Side-chain swaps in a nanobody against a prevent-host-death protein

The starting design is a 122-residue nanobody that sits against the strands and a nearby helix of the prevent-host-death protein from Methyloceanibacter marginalis. None of these binders has been made or assayed, and all structures and outcomes are computed.

Target: MNAEPPFEIVGRQHGRPARLAIRCKDSHHWLCLTLREFESQMRFRQTLRDAVAYSDPPIPCPDALREPVSEEQWDAWFKKALGDFKEKEQSQ

Starting design: QVQLQESGGGLVQAGGSLRLSCAVSGSIFGIEVMGWYRQAPGKQREFVASIFGGVETTYRDSVKGRFTISRDNAKNTVYLQMNSLKPEDTAVYYCNANQRSPSRPYYFYSYWGQGTQVTVSS

The predicted pose of the binder on its target:
């Protein structure tokens, strides 16, 4: 199991609702979603795959997404990314 | 369109310091994330630092405590202060600006500068 997610949450912008800035690690592209949209997973998974397929310019598919990703692997990645972000916010 | 102009690169001895600047001009509305990346010969471009909304910073682990990213909102300029430089920091450093698309609110369109060479001699 690869504990290192192909994305990270790098910040929270104030707003109603507040938005997260999320970096795609391999491609260096950025995504913007609310915390609720990220936690639901389905919106984020779709947005990530759409960024690979339809961004302008297109981004290469991350190595971690070249093969089907199990639900267990998705859950581990989301837990890791959220945990790292919460630790960052607490230490600031 | 958006234009990025990097400056401040050069040759420096290990332990030295450099400050990189990146001026952003053109259609700058909606640029919410700026950053620095680097690429050494024969390697992939790698993330160095980012700043979101002028306040939220993130760093590559290997540069934490040595590099500082900052942004002058009035000038739309981002800086990278690089202290305690090491030979492994040698690379072309690229400025990056990320602009929200009005028609695609979940995405940023990325712009890249031409790069500035940083060389750290041992």
């Amino acid at each position: 199991m690869n504990a290192e997610p192909p994305f990270e949450i790098v910040g929270r912008q104030h707003g109603r609702p507040a938005r997260l800035a999320i970096r795609c690690k391999d491609s260096h592209h950025w995504l913007c979603l609310t915390l609720r949209e990220f936690e639901s997973q389905m919106r984020f998974r779709q947005t990530l795959r759409d960024a690979v397929a339809y961004s302008d310019p297109p981004i290469p598919c991350p190595d971690a997404l070249r093969e089907p990703v199990s639900e267990e692997q998705w859950d581990a990645w989301f837990k890791k990314a959220l945990g790292d972000f919460k630790e960052k916010e607490q230490s600031q | 369109q958006v234009q990025l102009q990097e400056s401040g690169g050069g040759l420096v001895q290990a332990g030295g310091s450099l400050r990189l600047s990146c001026a952003v001009s053109g259609s700058i509305f909606g640029i919410e994330v700026m950053g620095w990346y680097r690429q050494a010969p024969g390697k992939q471009r790698e993330f160095v630092a980012s700043i979101f909304g002028g306040v939220e910073t993130t760093y590559r682990d290997s540069v934490k405590g040595r590099f500082t990213i900052s942004r002058d909102n009035a000038k739309n300029t981002v800086y990278l202060q690089m202290n305690s430089l090491k030979p492994e920091d040698t690379a072309v450093y690229y400025c990056n600006a990320n602009q929200r698309s009005p028609s695609r609110p979940y995405y940023f369109y990325s712009y890249w500068g031409q790069g500035t060479q940083v060389t750290v001699s041992s």

Numbering is sequential along each chain and follows no antibody scheme. The binder's CDR2 lays Phe52 across target Gly11, Arg12, Gln13 and Ala21. In CDR3, Tyr106 and Phe108 form backbone hydrogen bonds with target Cys32 and Trp30. Binder Val33, Ser50 and Asn98 also surround Trp30, while framework residues meet target Arg23 and His28. This design serves as the current lead until a variant displaces it.

Given S50T and F52G, the first variant is expected to fall far short of the current lead in binding. It cannot be placed reliably on the target. Glycine removes the ring that covers target Gly11 to Gln13 and Ala21, and threonine adds a branch where serine fits against target Trp30. Either could be responsible, and neither is kept.

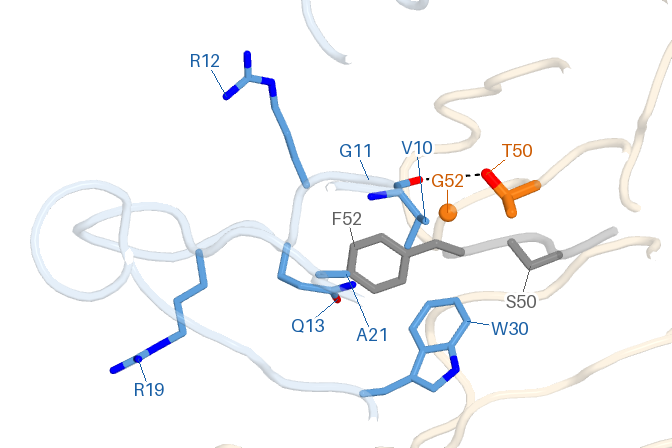
S50T and F52G near target Gly11 to Gln13, Ala21 and Trp30, with old side chains gray, new ones orange and target residues blue. In every panel, a dashed line is a polar contact in that particular model; a bond that most other predictions lack is treated as absent in the text.

In step 2, Y106I with Y107Q is likely detrimental to binding, and the current lead stands. The variant's position is uncertain. In the lead, Tyr106 hydrogen-bonds to target Glu37 and rests against Arg43, while Tyr107 touches target Leu31, Thr47 and Ala51. Isoleucine cannot make the side-chain hydrogen bond, but without a dependable model the cause remains open.

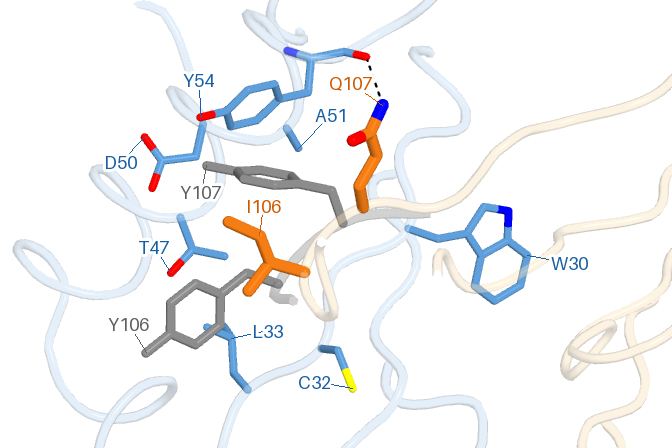
Y106I and Y107Q near target Trp30, Cys32, Thr47 and Ala51.

Carrying E56W and R104K in step 3, the nanobody is probably a much stronger binder, and it becomes the current lead. Glu56 in CDR2 only grazes the target. Tryptophan there spreads over target Val10, Gly11, Phe85, Lys88, Glu89 and Gln92 and hydrogen-bonds to the Arg12 backbone. Its broad ring suits this patch between strand and helix, and replacing glutamate may also relieve repulsion from Glu89. In CDR3, Arg104 brushes target Tyr54 and lysine makes no lasting contact. Trp56 is thus the likelier source of the gain, although the swaps are not separated.

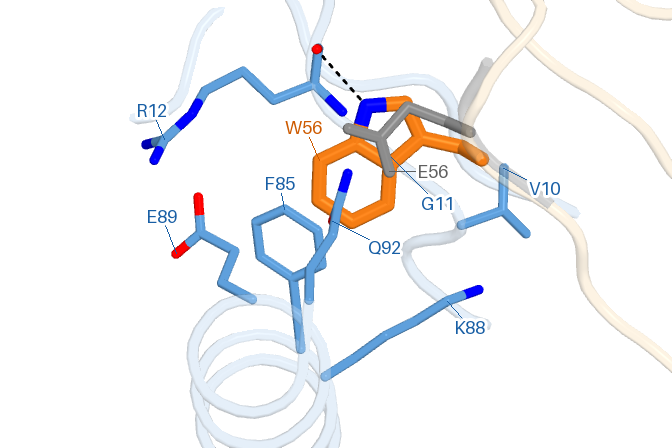
E56W among target Val10, Gly11, Arg12, Phe85, Lys88, Glu89 and Gln92.

Given R100L and Y109F in step 4, the variant is expected to roughly equal the current lead in binding, and it is not adopted. Leucine preserves the contact of CDR3 Arg100 with target Cys32 and removes a positive charge near target Arg19. Phenylalanine lacks the hydroxyl of Tyr109, and the hydrogen bond to the target Asp56 backbone disappears along with most of that contact. The effects may cancel, or both may be small.

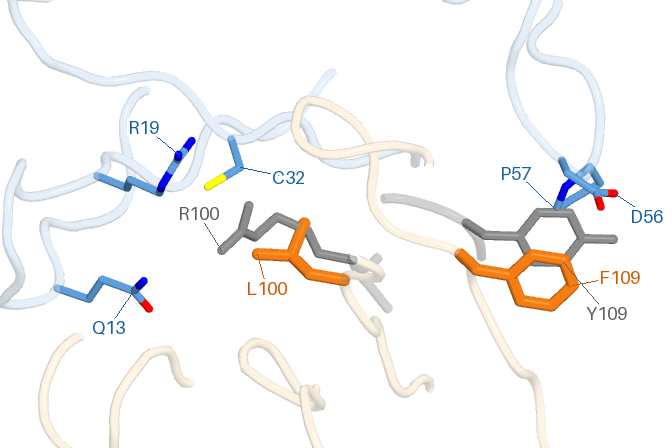
R100L and Y109F near target Arg19, Cys32 and Asp56.

In step 5, F52N with Y106V is likely unfavorable for binding, so the lead is unchanged. Asn52 hydrogen-bonds to target Gln13, as binder Glu32 now does, but gives up the broad contact of the phenyl ring. Binder Trp56 also loses its bond to target Arg12. Val106 retains the backbone bond to target Cys32 and touches Thr47 instead of Glu37 and Arg43. The new polar contacts apparently do not repay these losses.

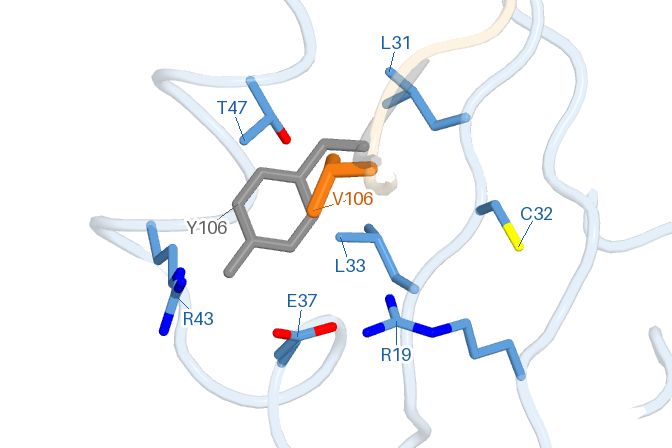
Y106V near target Cys32, Glu37, Arg43 and Thr47.

Carrying R100Q and Y107R in step 6, the nanobody is probably a much weaker binder than the current lead, and both swaps are dropped. Gln100 turns the like-charge encounter with target Arg19 into a hydrogen bond, and binder Lys104 gains a salt bridge to target Asp56. However, Arg107 leaves target Leu31 and Ala51 for Pro57 and Ile59. Binder Tyr106 lets go of target Glu37, and Trp56 of target Val10. A charged side chain may be ill suited to the nonpolar site of Tyr107, unsettling the surrounding fit.

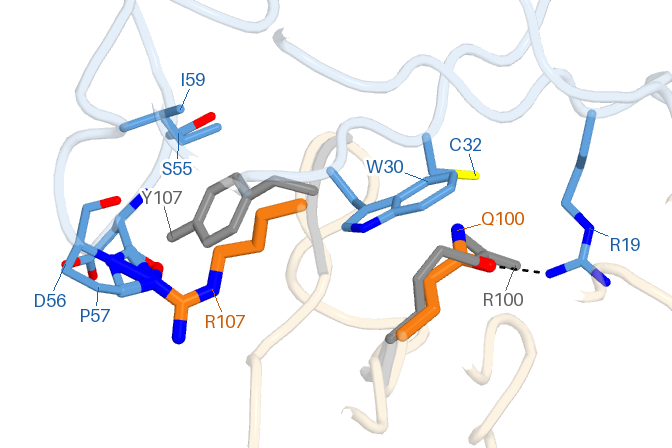
R100Q and Y107R near target Arg19, Asp56, Pro57 and Ile59, with the old binder laid onto the new pose.

Given S50K and S110A in step 7, the variant is expected to bind far less well than the current lead, which stays. No dependable arrangement emerges. Ser110 in CDR3 hardly reaches target His28, whereas Ser50 lies directly against target Trp30. A long, charged lysine plausibly crowds that spot, and the earlier threonine variant also fits a need for a small residue.

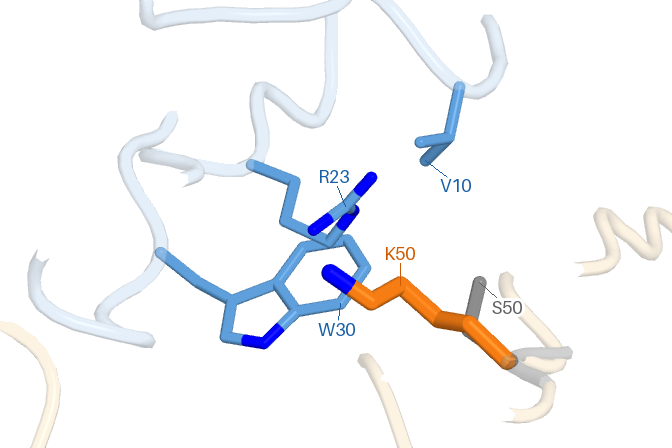
S50K near target Val10, Arg23 and Trp30, with the variant laid onto the earlier design's pose.

In step 8, F52E with N96Y is likely very harmful to binding and is set aside. The model again cannot settle on a placement. Glutamate substitutes a charge for the ring lying over target Gly11 and Ala21. Tyrosine adds bulk at the base of CDR3, where Asn96 only skims target Trp30. Lost packing and crowding are both possible causes.

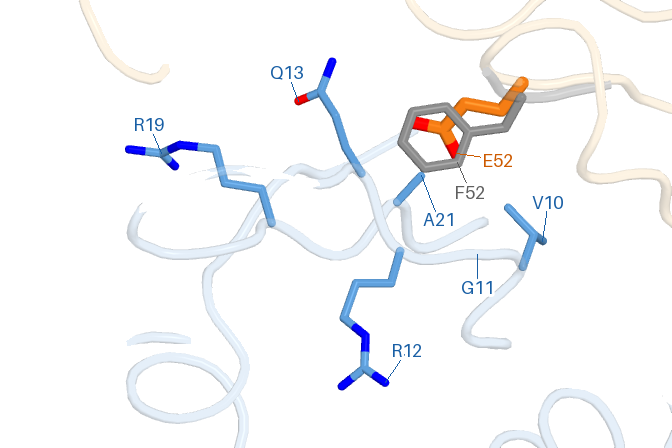
F52E near target Gly11, Arg12, Gln13 and Ala21, with the variant laid onto the earlier design's pose.

Carrying Y106L and Y107Q in step 9, the nanobody probably binds about as well as the current lead, which is retained. Leu106 keeps the backbone bond to target Cys32 and trades Glu37 and Arg43 for Thr47. Gln107 still touches target Ala51 but not Leu31. Neither tyrosine seems essential in this arrangement. Step 2 also contains Gln107, but with isoleucine beside it and without binder Trp56, so either difference could explain the contrast.

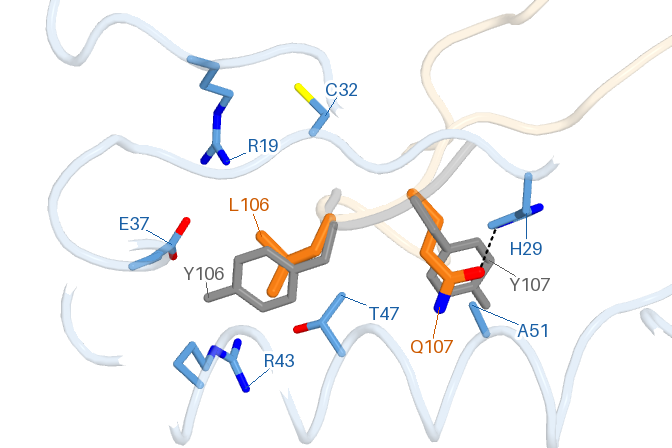
Y106L and Y107Q near target Cys32, Glu37, Arg43, Thr47 and Ala51.

Given T58V and F108E in step 10, the variant is expected to surpass the current lead in binding, and it takes over. Val58 in CDR2 stays against target Val10, a nonpolar match, but forfeits the threonine's hydrogen bond to target Lys88. Glu108 leaves the phenylalanine's site on target Trp30, Leu31 and Cys32 and forms a backbone bond with target Asp56.

CDR3 in effect slides by one residue. Pro105 now bonds to the target Cys32 backbone, Tyr107 inherits the site of Phe108, and Tyr106 lies on target Thr47, Asp50 and Ala51. Binder Glu32 and Arg100 gain hydrogen bonds to target Gln13, while binder Arg45, Trp56 and Asn98 lose contacts with target His28, Lys88 and Trp30, respectively. The new alignment plausibly explains the gain, though neither swap is tried alone.

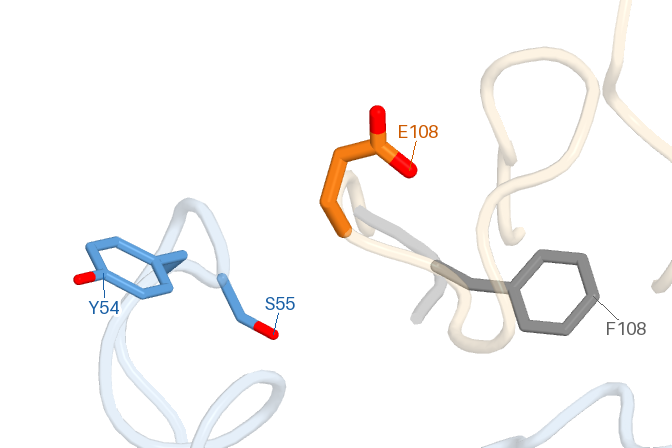
F108E near target Tyr54 and Ser55, with the old binder laid onto the new pose.

In step 11, V33A with K104P is likely to weaken binding sharply, and the current lead remains. Ala33 in CDR1 still touches target Trp30, but the binder shifts. Phe52 moves off target Gly11 and Arg12 onto Trp30, and binder Trp56 loses target Phe85. Lys104 only brushes target Arg19 and Cys32, and proline makes no stable contact. Valine may act as a spacer, or a second proline beside Pro105 may distort the loop.

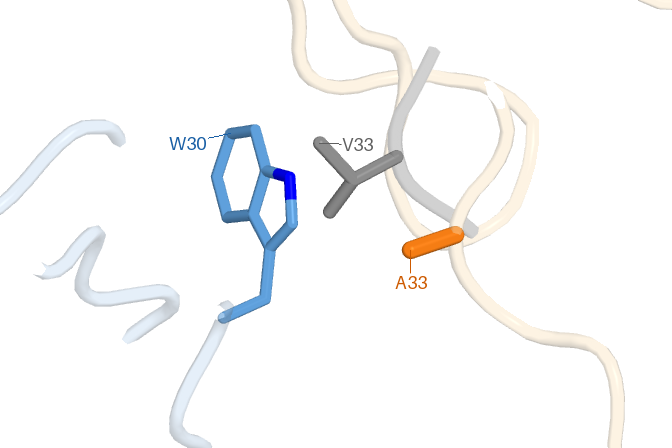
V33A beside target Trp30.

Carrying W56E and E108I in step 12, the nanobody is probably a far weaker binder, and it is discarded. Its placement is unreliable. Restoring glutamate strips the ring from the patch around target Val10 and Phe85, and the result agrees with step 3. Isoleucine may also disturb the backbone bond from position 108 to target Asp56, so the loss cannot be assigned to position 56 alone.

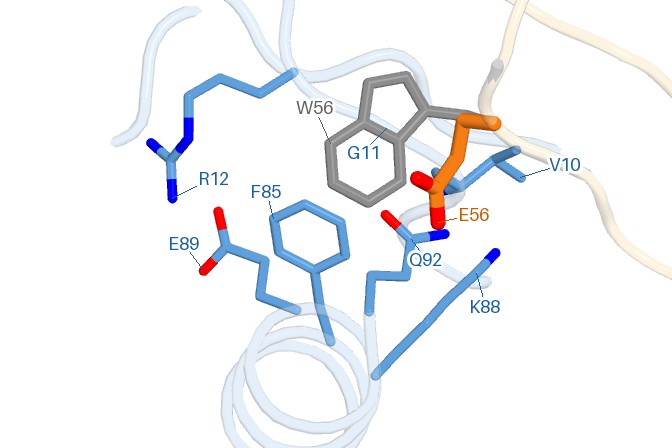
W56E among target Val10, Gly11, Phe85 and Glu89, with the variant laid onto the earlier design's pose.

Given Y106W and Y107F in step 13, the variant is expected to fall well below the current lead in binding and is not kept. Trp106 holds target Asp50 and Ala51 but loses Thr47. Phe107 keeps its backbone bond and packing with target Trp30 but loses Leu31 and Cys32. Although both positions remain aromatic, the realigned loop appears sensitive to their exact shape.

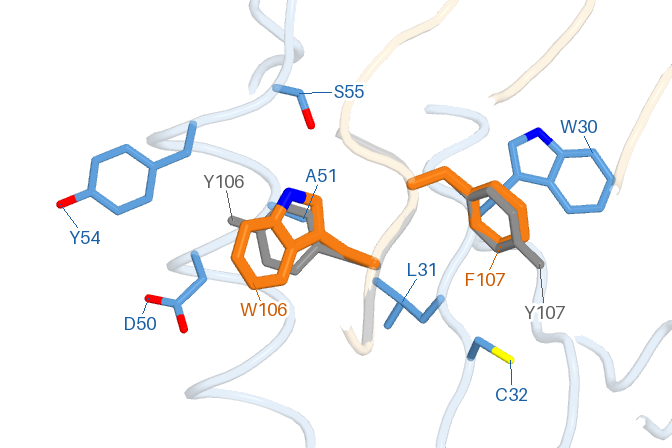
Y106W and Y107F near target Trp30, Leu31, Cys32, Asp50 and Ala51.

In step 14, P105N with E108Y is likely strongly detrimental to binding, leaving the lead in place. Asn105 loses the proline's backbone bond to target Cys32 and its contact with Thr47. Tyr108 takes the Trp30 site from Tyr107, and the hydrogen bonds from binder Glu32 and Arg100 to target Gln13 vanish. This largely reverses the slide of step 10, suggesting that an aromatic residue at 108 draws the loop into its earlier alignment.

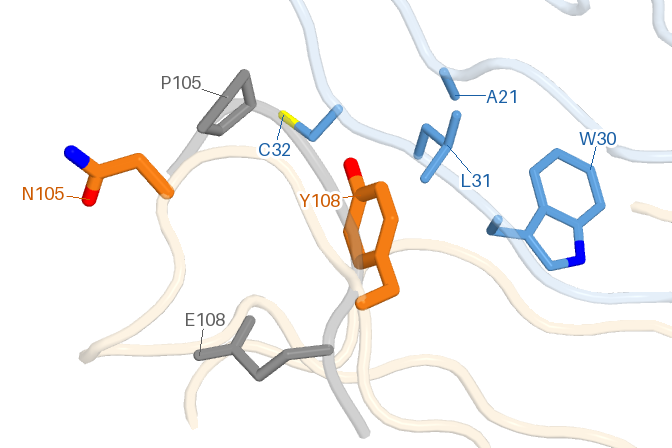
P105N and E108Y near target Trp30, Leu31 and Cys32, with the old binder laid onto the new pose.

Carrying F52I and Y107W in step 15, the nanobody probably binds much more weakly than the current lead, and neither swap is retained. The complex cannot be modelled with confidence. Isoleucine is nonpolar but lacks the flat face that Phe52 presents to target Gly11 to Gln13. Tryptophan may be too large for the site of Tyr107 on target Trp30, Leu31 and Cys32.

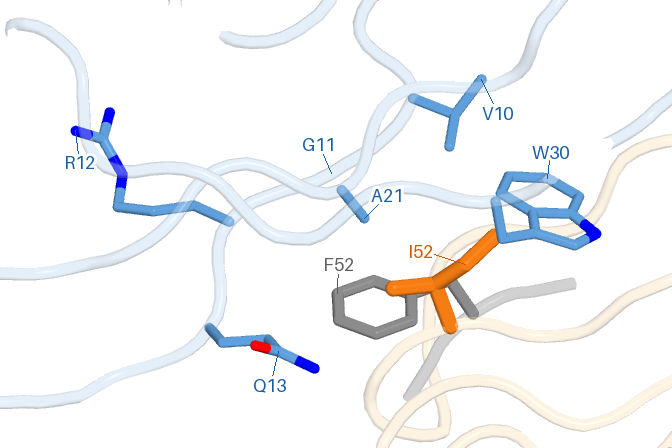
F52I near target Gly11, Arg12, Gln13 and Ala21.

Given N98H and E108D in step 16, the variant is expected to trail the current lead in binding by a wide margin, and it is dropped. His98 in CDR3 meets target Trp30 more fully than asparagine does. However, binder positions 108 to 110 all release target Asp56, and Arg100 loses its bond to target Gln13. Aspartate has the same charge as glutamate, so charge alone does not seem to hold the loop. The shorter side chain or the bulkier histidine may displace it.

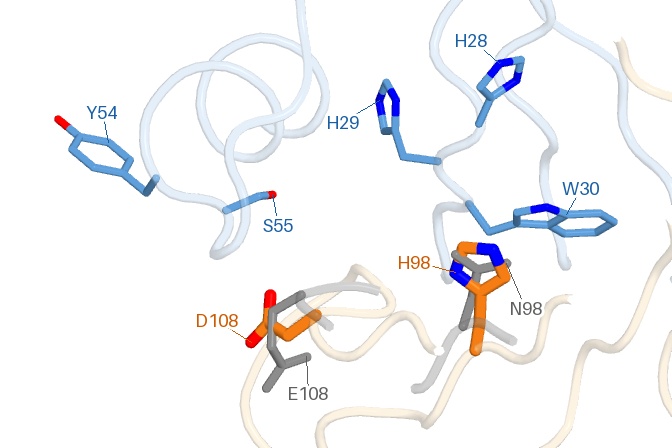
N98H and E108D near target His28, Trp30, Tyr54 and Ser55.

In step 17, F29S with Y109K is likely beneficial for binding, and the variant becomes the current lead. Position 29 in CDR1 makes no persistent target contact as either residue. Lys109 touches target Asp56 more lightly than tyrosine does. Its positive charge could complement that aspartate, but no salt bridge appears, and the contacts do not explain the gain.

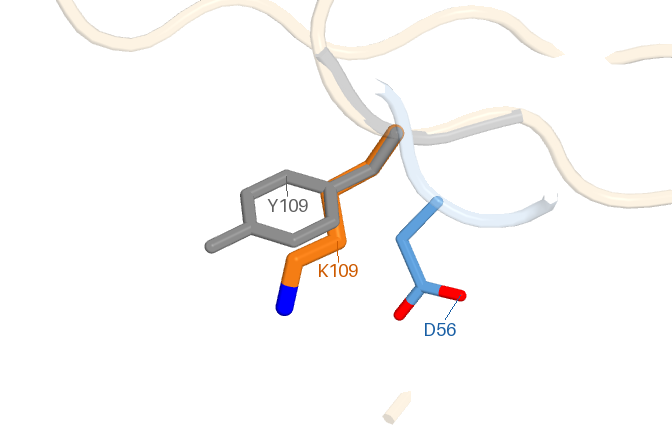
Y109K beside target Asp56.

This variant is the best overall, carrying F29S, E56W, T58V, R104K, F108E and Y109K. Its interface is modelled with confidence, and it is predicted to bind far better than the starting design.

Final design: QVQLQESGGGLVQAGGSLRLSCAVSGSISGIEVMGWYRQAPGKQREFVASIFGGVWTVYRDSVKGRFTISRDNAKNTVYLQMNSLKPEDTAVYYCNANQRSPSKPYYEKSYWGQGTQVTVSS

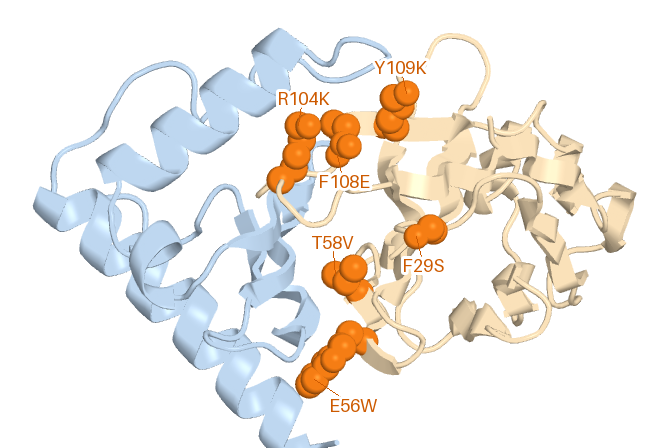
The whole final complex, with the target pale blue, the binder pale orange and side chains that differ from the start shown as orange spheres.

The predictions favor two aromatic anchors in CDR2: Phe52 across target Gly11 to Gln13 and Ala21, and Trp56 between target Val10 and the helix bearing Phe85 and Glu89, with nonpolar Val58 alongside. Around target Trp30, they favor keeping Val33 and a small serine at 50. In CDR3, they favor Pro105 and Tyr107 bonded to the backbone of target Cys32 and Trp30, Tyr106 against the helix at Thr47 to Ala51, and Glu108 and Ser110 making backbone bonds to target Asp56. Binder Glu32 and Arg100 supply polar partners for target Gln13.

The predictions disfavor variants with a nonaromatic residue at 52, glutamate at 56, a larger side chain at 50, arginine at 107 or, once the loop has realigned, tryptophan at 106 or 107. They also disfavor those that replace Glu108, whether with an aromatic residue, isoleucine or aspartate. Because every step pairs two swaps, these preferences for single positions remain inferences.